The target was a bacterial DinB-like domain-containing protein.

Target sequence: MLKEIQAYLAKLDDLRNQAKALLEGLSPEALDWRPIQAEGELATNSLAVLAVHLAGSQTYWMKEIIGRTPIQRDREAEFAAKGIRLDDLKARLDAAGKIVEEVLSPLSERQMEEERKFRDKAITVRGGILQVIEHVAQHIGHMQLTRQLWLARSKK

Starting minibinder: SHPYSPEERRILIAYLRALLYEAENPGNDPDSQFIFSSEAERQDAIRKIRKRLRQLLEEQEEEEEEQ

Co-folded model of the target and the binder:
């Protein structure tokens, strides 16, 4: 395994553990709570939605974009997620993590420079991995704020 | 409906600013596929986030004047 890939896997494992930690100990209500809802004007995402989306997004990028294995992704269902148990959310994140490891572990230095297409744009395999890391980290930030809002609102 | 406490309002403003930045700056993820499914959805989200931010900032300003 390339040392560069070891570093990416370690970062993604750390981010996945941060995402799971943000879900830990929360009730079903807290997991499905949306900071803004019912006005019909702005859609916000619950912690559960963000977890499902992170798992689906990583699986898509690893299998279809980097691994060239087409998948059936229901992105709309990710953003509509509700009623998923804490253990099942964690299991989805762990399943995505296993796919990340399986796709990235065998990559050679030459394969890291290979091009992939995302829609009509070219991106290297290395560039795609960095996009996934950035996207996961950004949504971890969204989850942190969503959790803080829930905790602040629950003190009333 | 329940009004936001000062703590809730501050966190919600920060949350919406973070969402706005992502929606306006797809350059680090130029396709914005991870949250938005289309350019129209992105622009609609930007408009709604800005509207909500204006409302919250006005409420925050009113609260500060009462102190």
């Amino acid at each position: 395994m390339l040392k560069e890939i070891q570093a990416y896997l370690a970062k993604l494992d750390d981010l996945r553990n941060q995402a799971k930690a943000l879900l830990e100990g929360l009730s079903p209500e807290a997991l499905d709570w949306r900071p803004i809802q019912a006005e019909g004007e702005l859609a916000t995402n619950s912690l559960a939605v963000l977890a499902v989306h992170l798992a689906g997004s990583q699986t898509y990028w690893m299998k279809e974009i980097i691994g060239r294995t087409p998948i059936q992704r229901d992105r709309e269902a990710e953003f509509a997620a509700k009623g998923i148990r804490l253990d099942d959310l964690k299991a989805r994140l762990d399943a995505a993590g296993k796919i990340v490891e399986e796709v990235l572990s065998p990559l050679s230095e030459r394969q890291m420079e290979e091009e992939r297409k995302f829609r009509d744009k070219a991106i290297t395999v290395r560039g795609g991995i960095l996009q996934v890391i950035e996207h996961v980290a950004q949504h971890i930030g969204h989850m942190q704020l969503t959790r803080q809002l829930w905790l602040a609102r629950s003190k009333k | 409906s329940h009004p936001y406490s000062p703590e809730e309002r501050r966190i919600l403003i920060a949350y919406l600013r973070a969402l706005l930045y992502e929606a306006e700056n797809p350059g680090n993820d130029p396709d914005s596929q991870f949250i938005f499914s289309s350019e129209a959805e992105r622009q609609d989200a930007i408009r709604k986030i800005r509207k909500r931010l204006r409302q919250l900032l006005e409420e925050q300003e009113e609260e500060e004047e009462e102190q």

All structures and outcomes here were predicted by a model, and none was tested experimentally.

For Asp31Ala, the model expected binding to fall. In the starting binder, this loop aspartate had no steady partner. Alanine rested against the target's His135, Gln138 and His139, but a methyl group probably offered little to such polar surroundings. The starting design remained the template for further edits.

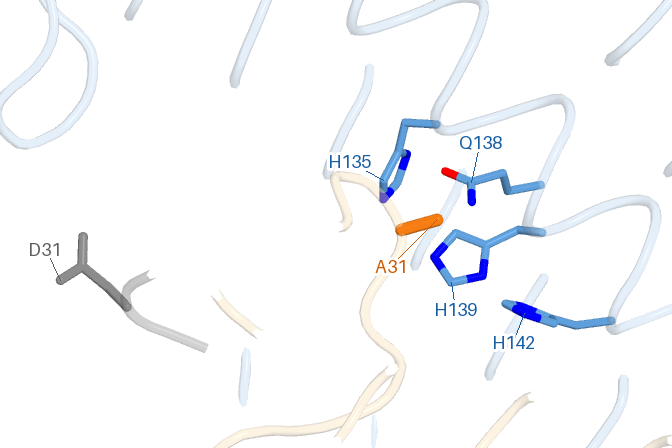
Asp31Ala with target His135, Gln138, His139 and His142 in blue, the old side chain in gray and the new in orange, with the old binder overlaid on the new pose. The close-ups each come from a single predicted structure, whose polar contacts are dashed; the discussion ignores those that don't recur across predictions.

With Asp31Glu, predicted binding improved. Where aspartate had been unengaged, glutamate formed salt bridges with target Arg73 and Arg75, hydrogen-bonded to Trp61, lay against Ser57 and made backbone hydrogen bonds with His53 and His135. The binder's Pro30 also met target Gln131. Placing a negative charge beside two arginines likely drove the gain, and this variant became the template.

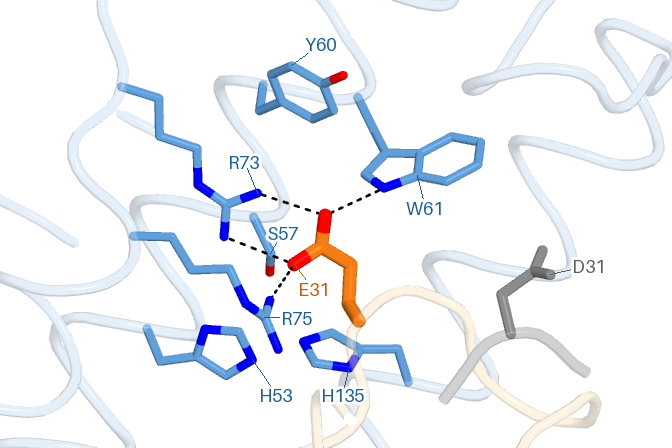
Asp31Glu with target His53, Trp61, Arg73, Arg75 and His135, the old binder overlaid on the new pose.

The Ser5Thr variant was predicted to be an equivalent binder. Unlike serine, threonine in this early loop touched target Lys156, and binder Ile35 picked up target Phe79. Neither contact seemed to add much, so the template kept serine.

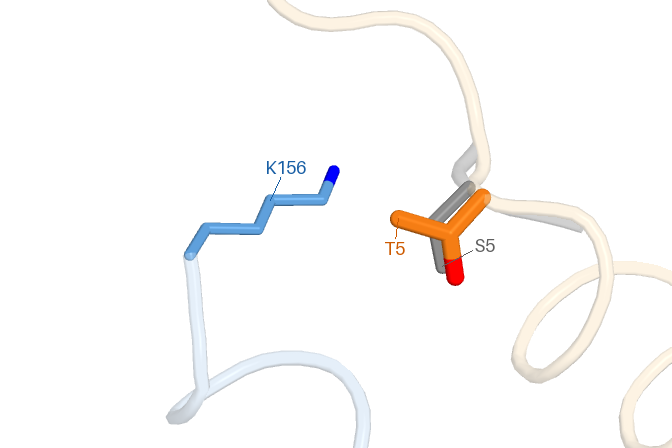
Ser5Thr with target Lys156.

Looking at Ala14Arg, the computed verdict was neutral. Alanine in the binder's first helix only grazed target Leu145, while arginine lay against it. A leucine can accommodate arginine's carbon stem but offers nothing to its charge, which may explain the indifference. The edit was not kept.

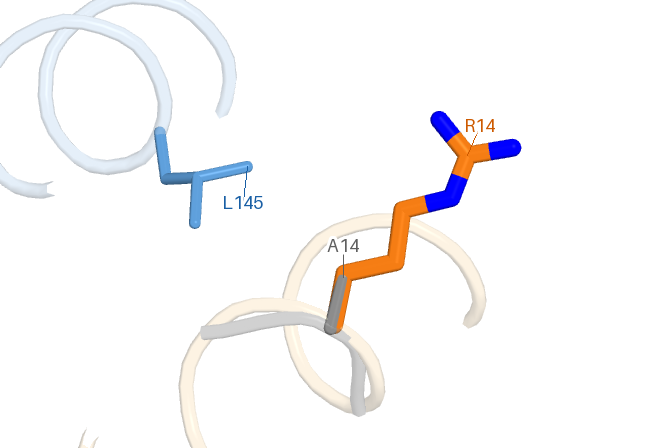
Ala14Arg with target Leu145.

The call for Tyr15Met with Glu22Arg was that predicted binding was sharply down. In the template's first helix, Tyr15 sat against target Pro35, Thr44 and Leu145, while Glu22 skimmed Gln138, His139 and His142. The model could not place the variant reliably, leaving no new contacts to interpret. Losing the aromatic ring was a plausible cause, but so was reversing the charge, and both edits were dropped.

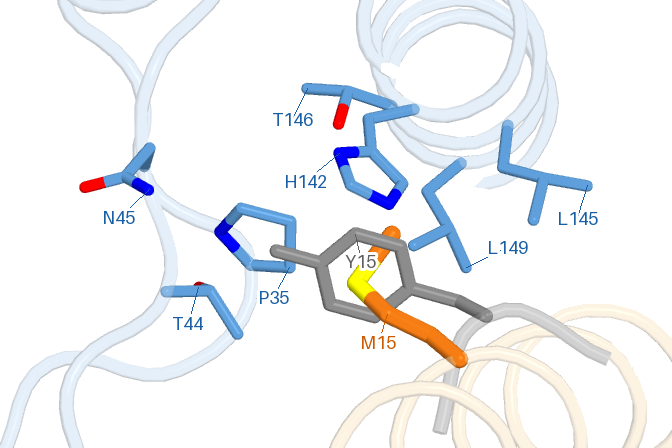
Tyr15Met with target Pro35, Thr44, Leu145 and Leu149.

Carrying Ile49Val, the modelled complex appeared as stable as the template. Both side chains met target Leu42 from the binder's second helix, suggesting that the smaller hydrophobic group sufficed. Binder Ile35 and Lys48 gained contacts with target Phe79 and Glu41, respectively. The template stayed unchanged.

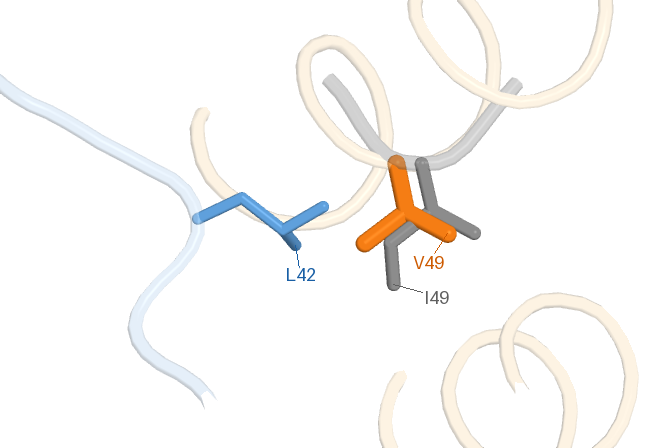
Ile49Val with target Leu42.

For Lys48Ala, the model expected binding to fall steeply. This second-helix lysine only brushed the target loop at Gly40, Glu41 and Leu42, and alanine made no lasting contact. Such light contacts did not explain so large a loss, although longer-range attraction to Glu41 might have mattered. Lysine stayed.

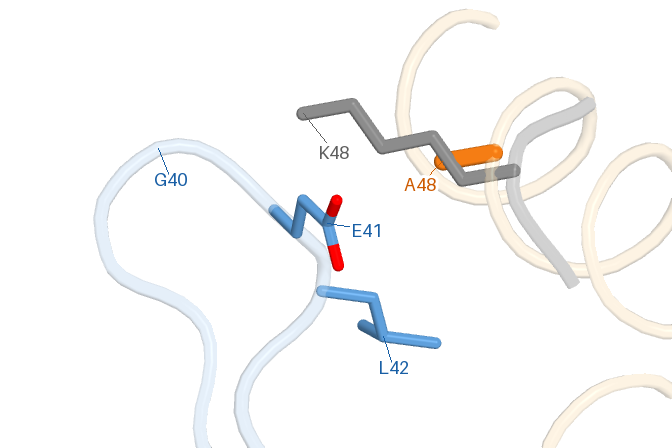
Lys48Ala with target Gly40, Glu41 and Leu42.

With Glu7Tyr and Ala14Gln, both in the first helix, predicted binding suffered. Tyrosine preserved the contact with target Ala152 but gave up glutamate's salt bridge to Lys155. Gln14 leaned on target Leu145 more than alanine had, binder Ile11 joined it there, and binder Tyr15 and Glu22 engaged target His142. The lost charge pair may have outweighed these additions, though neither edit was tried alone. Both were discarded.

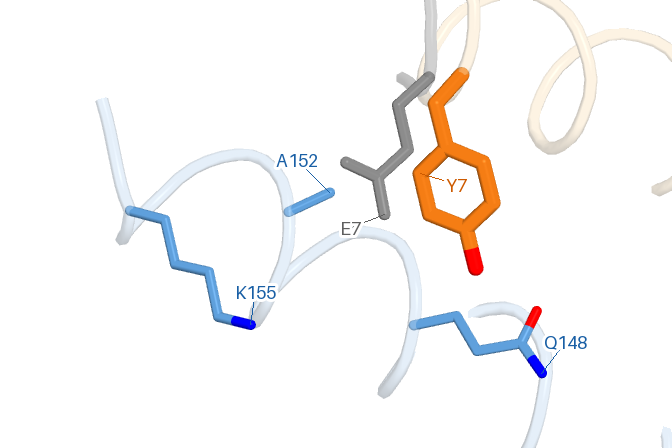
Glu7Tyr with target Gln148, Ala152 and Lys155.

The Tyr15Lys variant was predicted to be a severely impaired binder. Lysine still reached target Pro35 and Leu145 and added a hydrogen bond to Thr146, but it lost Thr44. Binder Leu19 and Glu22 gained contacts with target His142, while binder Glu7 lost its bridge to target Lys155. A flexible, charged chain was probably a poor substitute for a broad ring on this largely nonpolar patch, and the template kept tyrosine.

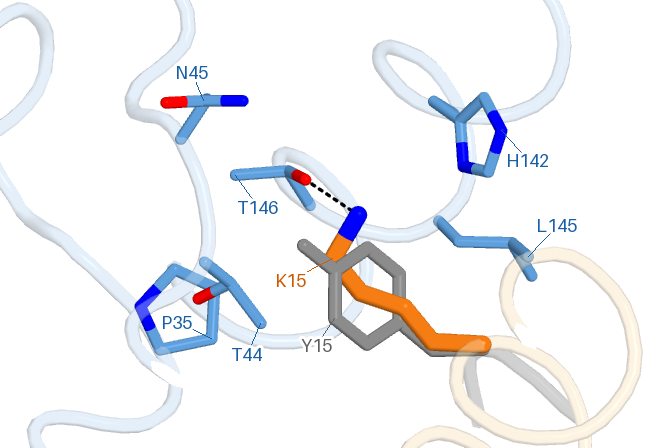
Tyr15Lys with target Pro35, Thr44, Leu145 and Thr146.

Looking at Tyr4Trp with Ile49Phe, the computed verdict was unfavorable. In the early loop, tryptophan covered target Leu149 and Arg153, where tyrosine had hardly reached Arg153. Phenylalanine, despite its size, made less contact with target Leu42 than isoleucine had. Binder Tyr15 gained target His142 and Thr146, but the bridge from binder Glu7 to target Lys155 disappeared. Either bulkier residue might have shifted the helices, and neither was kept.

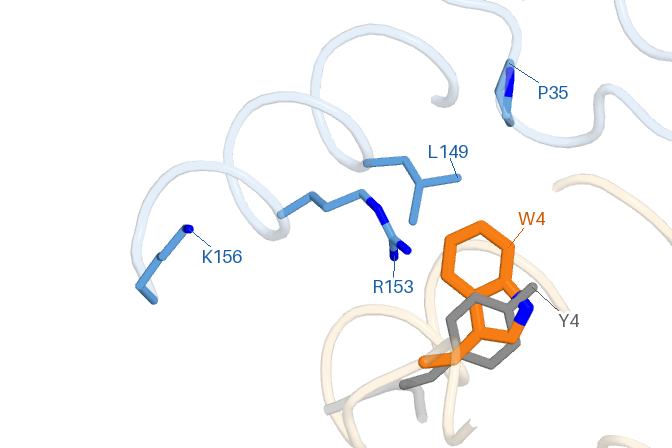
Tyr4Trp with target Pro35, Leu149, Arg153 and Lys156.

The call for Glu31Asp with Ile35Asn was that predicted binding was flat. This time aspartate bridged target Arg73 and Arg75, hydrogen-bonding to Ser57 in place of Trp61. Further along the binder loop, asparagine replaced isoleucine's packing against target Arg75 with hydrogen bonds to Arg75 and Glu76, and touched Phe79. The shorter acid could therefore reach the site too, perhaps helped by its polar neighbor. The template stayed as it was.

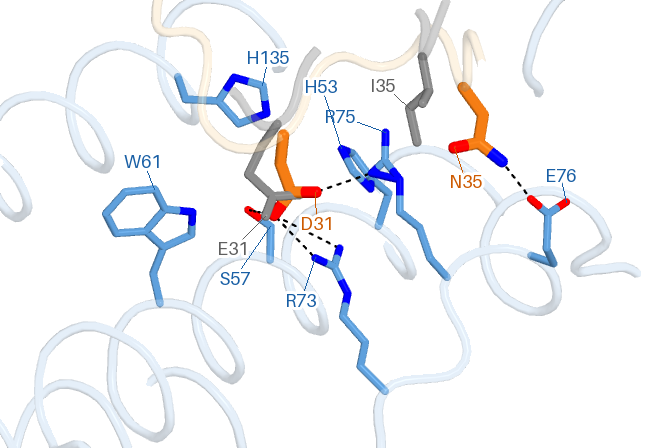
Glu31Asp and Ile35Asn with target Ser57, Trp61, Arg73, Arg75 and Glu76.

Carrying Ala14Ser and Glu31Pro, the modelled complex appeared less stable than the template. Serine lost alanine's faint contact with target Leu145. Proline gave up glutamate's salt bridges and hydrogen bonds, merely skirting target His135 and Gln138, while binder Gln33 and Ile35 let go of target Asn45 and Arg75. Disruption of the loop seemed the likelier cause, though serine could have contributed. Neither edit went forward.

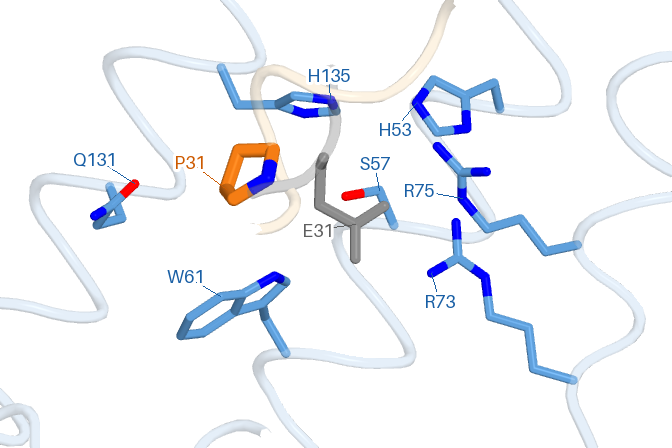
Glu31Pro with target His53, Trp61, Arg73, Arg75 and His135.

For Gly27Asp with Ile35Ser, the model expected binding to rise. Glycine had no steady partner, whereas aspartate came just within reach of target Lys121. Serine hydrogen-bonded to target Arg75, which isoleucine had simply leaned on. Both loop edits plausibly suited this positively charged region, but their contributions could not be separated. The variant became the template, with Glu31 retained.

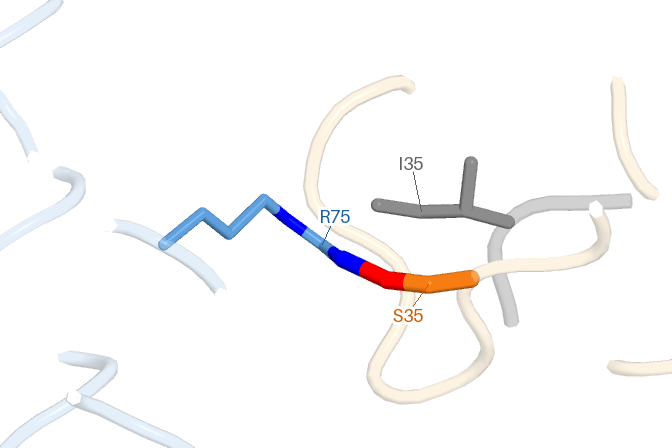
Ile35Ser with target Arg75.

With Glu31Gln, predicted binding suffered. Glutamine kept the backbone hydrogen bonds with target His53 and His135, but lost the salt bridges to Arg73 and Arg75 and the hydrogen bond to Trp61. Binder Asp29 also released target His135, and binder Gln33 shifted partners. Because glutamine is nearly glutamate's shape but neutral, this pointed to charge as the important feature. Glutamate stayed.

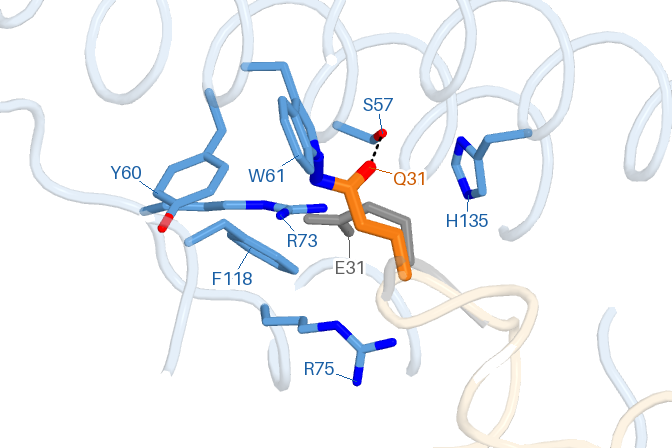
Glu31Gln with target Ser57, Trp61, Arg73, Arg75 and His135.

Ala14Arg, repeated on the new template, gave a binder predicted to be equivalent. This time arginine, like alanine, only grazed target Leu145. The position seemed to lie at the rim of the interface, with room for a long side chain but little to gain from one. Alanine remained.

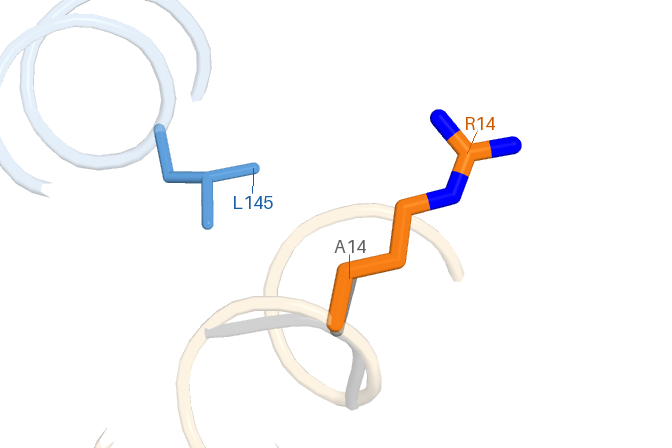
Ala14Arg with target Leu145.

Looking at Glu31His with Ile49Val, the computed verdict was strongly unfavorable. Histidine lay against target Glu134 and His135 and kept some backbone hydrogen bonding, but no longer engaged Trp61 or either arginine. Binder Asp29 lost target His135, and binder Tyr15 lost target Leu149. Valine still met target Leu42 and had been neutral on the earlier template, so suspicion fell mainly on removing the acid. The pair was dropped.

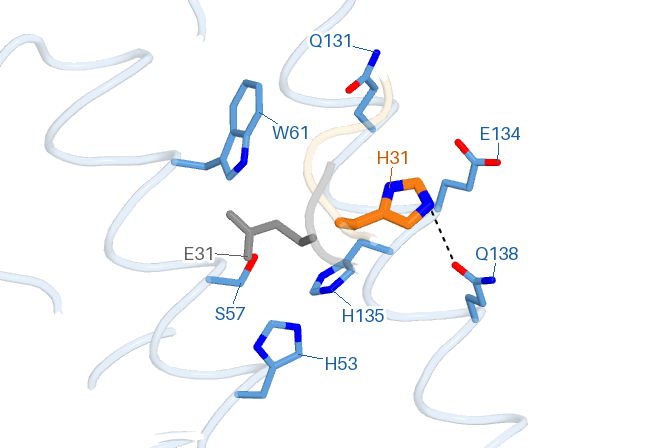
Glu31His with target His53, Trp61, Glu134 and His135.

The call for Tyr15Asn was that predicted binding was far down. Tyrosine had spanned target Pro35, Thr44, Leu145 and Leu149, and with asparagine the model found no dependable arrangement for the complex. A small polar amide probably could not cover that surface. The template kept Tyr15.

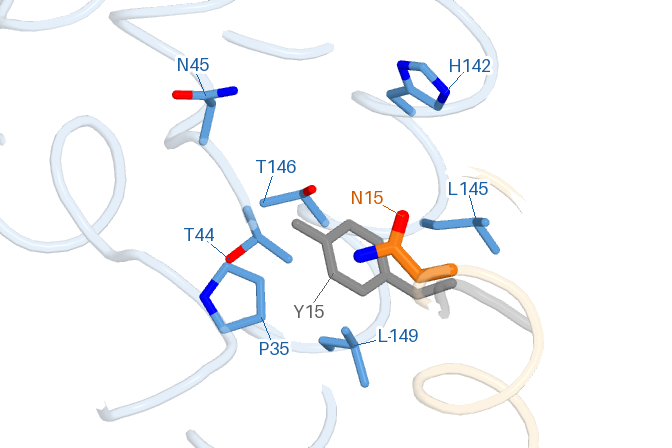
Tyr15Asn with target Pro35, Thr44, Leu145 and Leu149.

Carrying Glu31Pro alone, the modelled complex appeared much less stable than the template. Glutamate's network gave way to a backbone hydrogen bond with target Arg75. Its binder neighbors traded partners, Asp29 moving from target His135 to Phe118 and Pro30 doing the reverse. Proline lacks both a charge and a backbone NH, and its rigid ring may also have reshaped the loop. The edit was rejected.

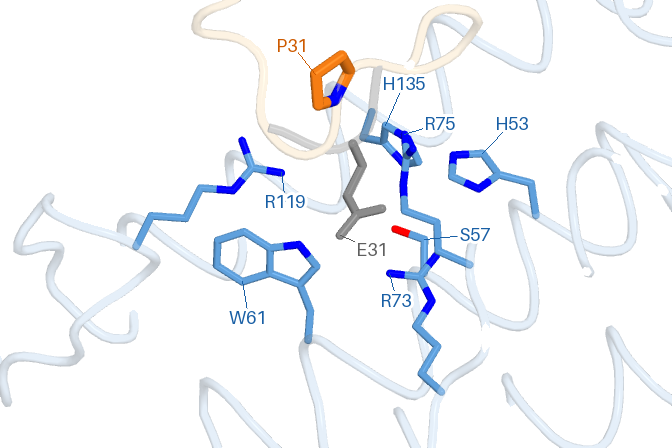
Glu31Pro with target His53, Trp61, Arg73, Arg75 and His135.

The best design overall carried Gly27Asp, Asp31Glu and Ile35Ser. It was predicted to bind better than the starting design, with a confidently modelled interface.

Final sequence: SHPYSPEERRILIAYLRALLYEAENPDNDPESQFSFSSEAERQDAIRKIRKRLRQLLEEQEEEEEEQ

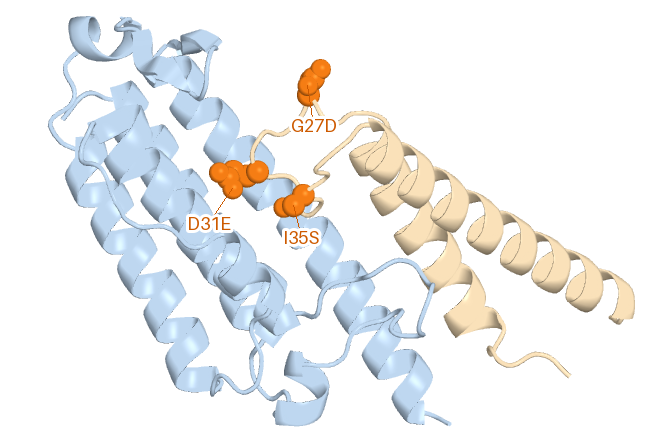
The final complex, with the target in pale blue, the binder in pale orange and the side chains from Gly27Asp, Asp31Glu and Ile35Ser as orange spheres.

The predictions favored a binder with two anchors. One was an acid at loop position 31, paired with target Arg73 and Arg75 and held by backbone hydrogen bonds to the nearby histidines. Glutamate was the safer choice, since aspartate matched it only alongside Asn35, and alanine, glutamine, histidine and proline all fared worse than the acid they replaced. In the same loop, Asp27 and Ser35 were favored as a pair. The other anchor was the aromatic Tyr15, lying across target Pro35, Thr44, Leu145 and Leu149. Every variant that replaced it did far worse, although no other ring was tried.

Around those anchors, the predictions favored keeping the binder's Lys48, a branched hydrophobic residue at position 49 against target Leu42, and probably the salt bridge from binder Glu7 to target Lys155. Binder positions 5 and 14 tolerated the single edits tried without benefiting. Bulkier aromatics at binder positions 4, 7 and 49 appeared only in paired edits that lowered predicted binding, so they warranted caution. Extra contacts at the edges never made up for losing either anchor.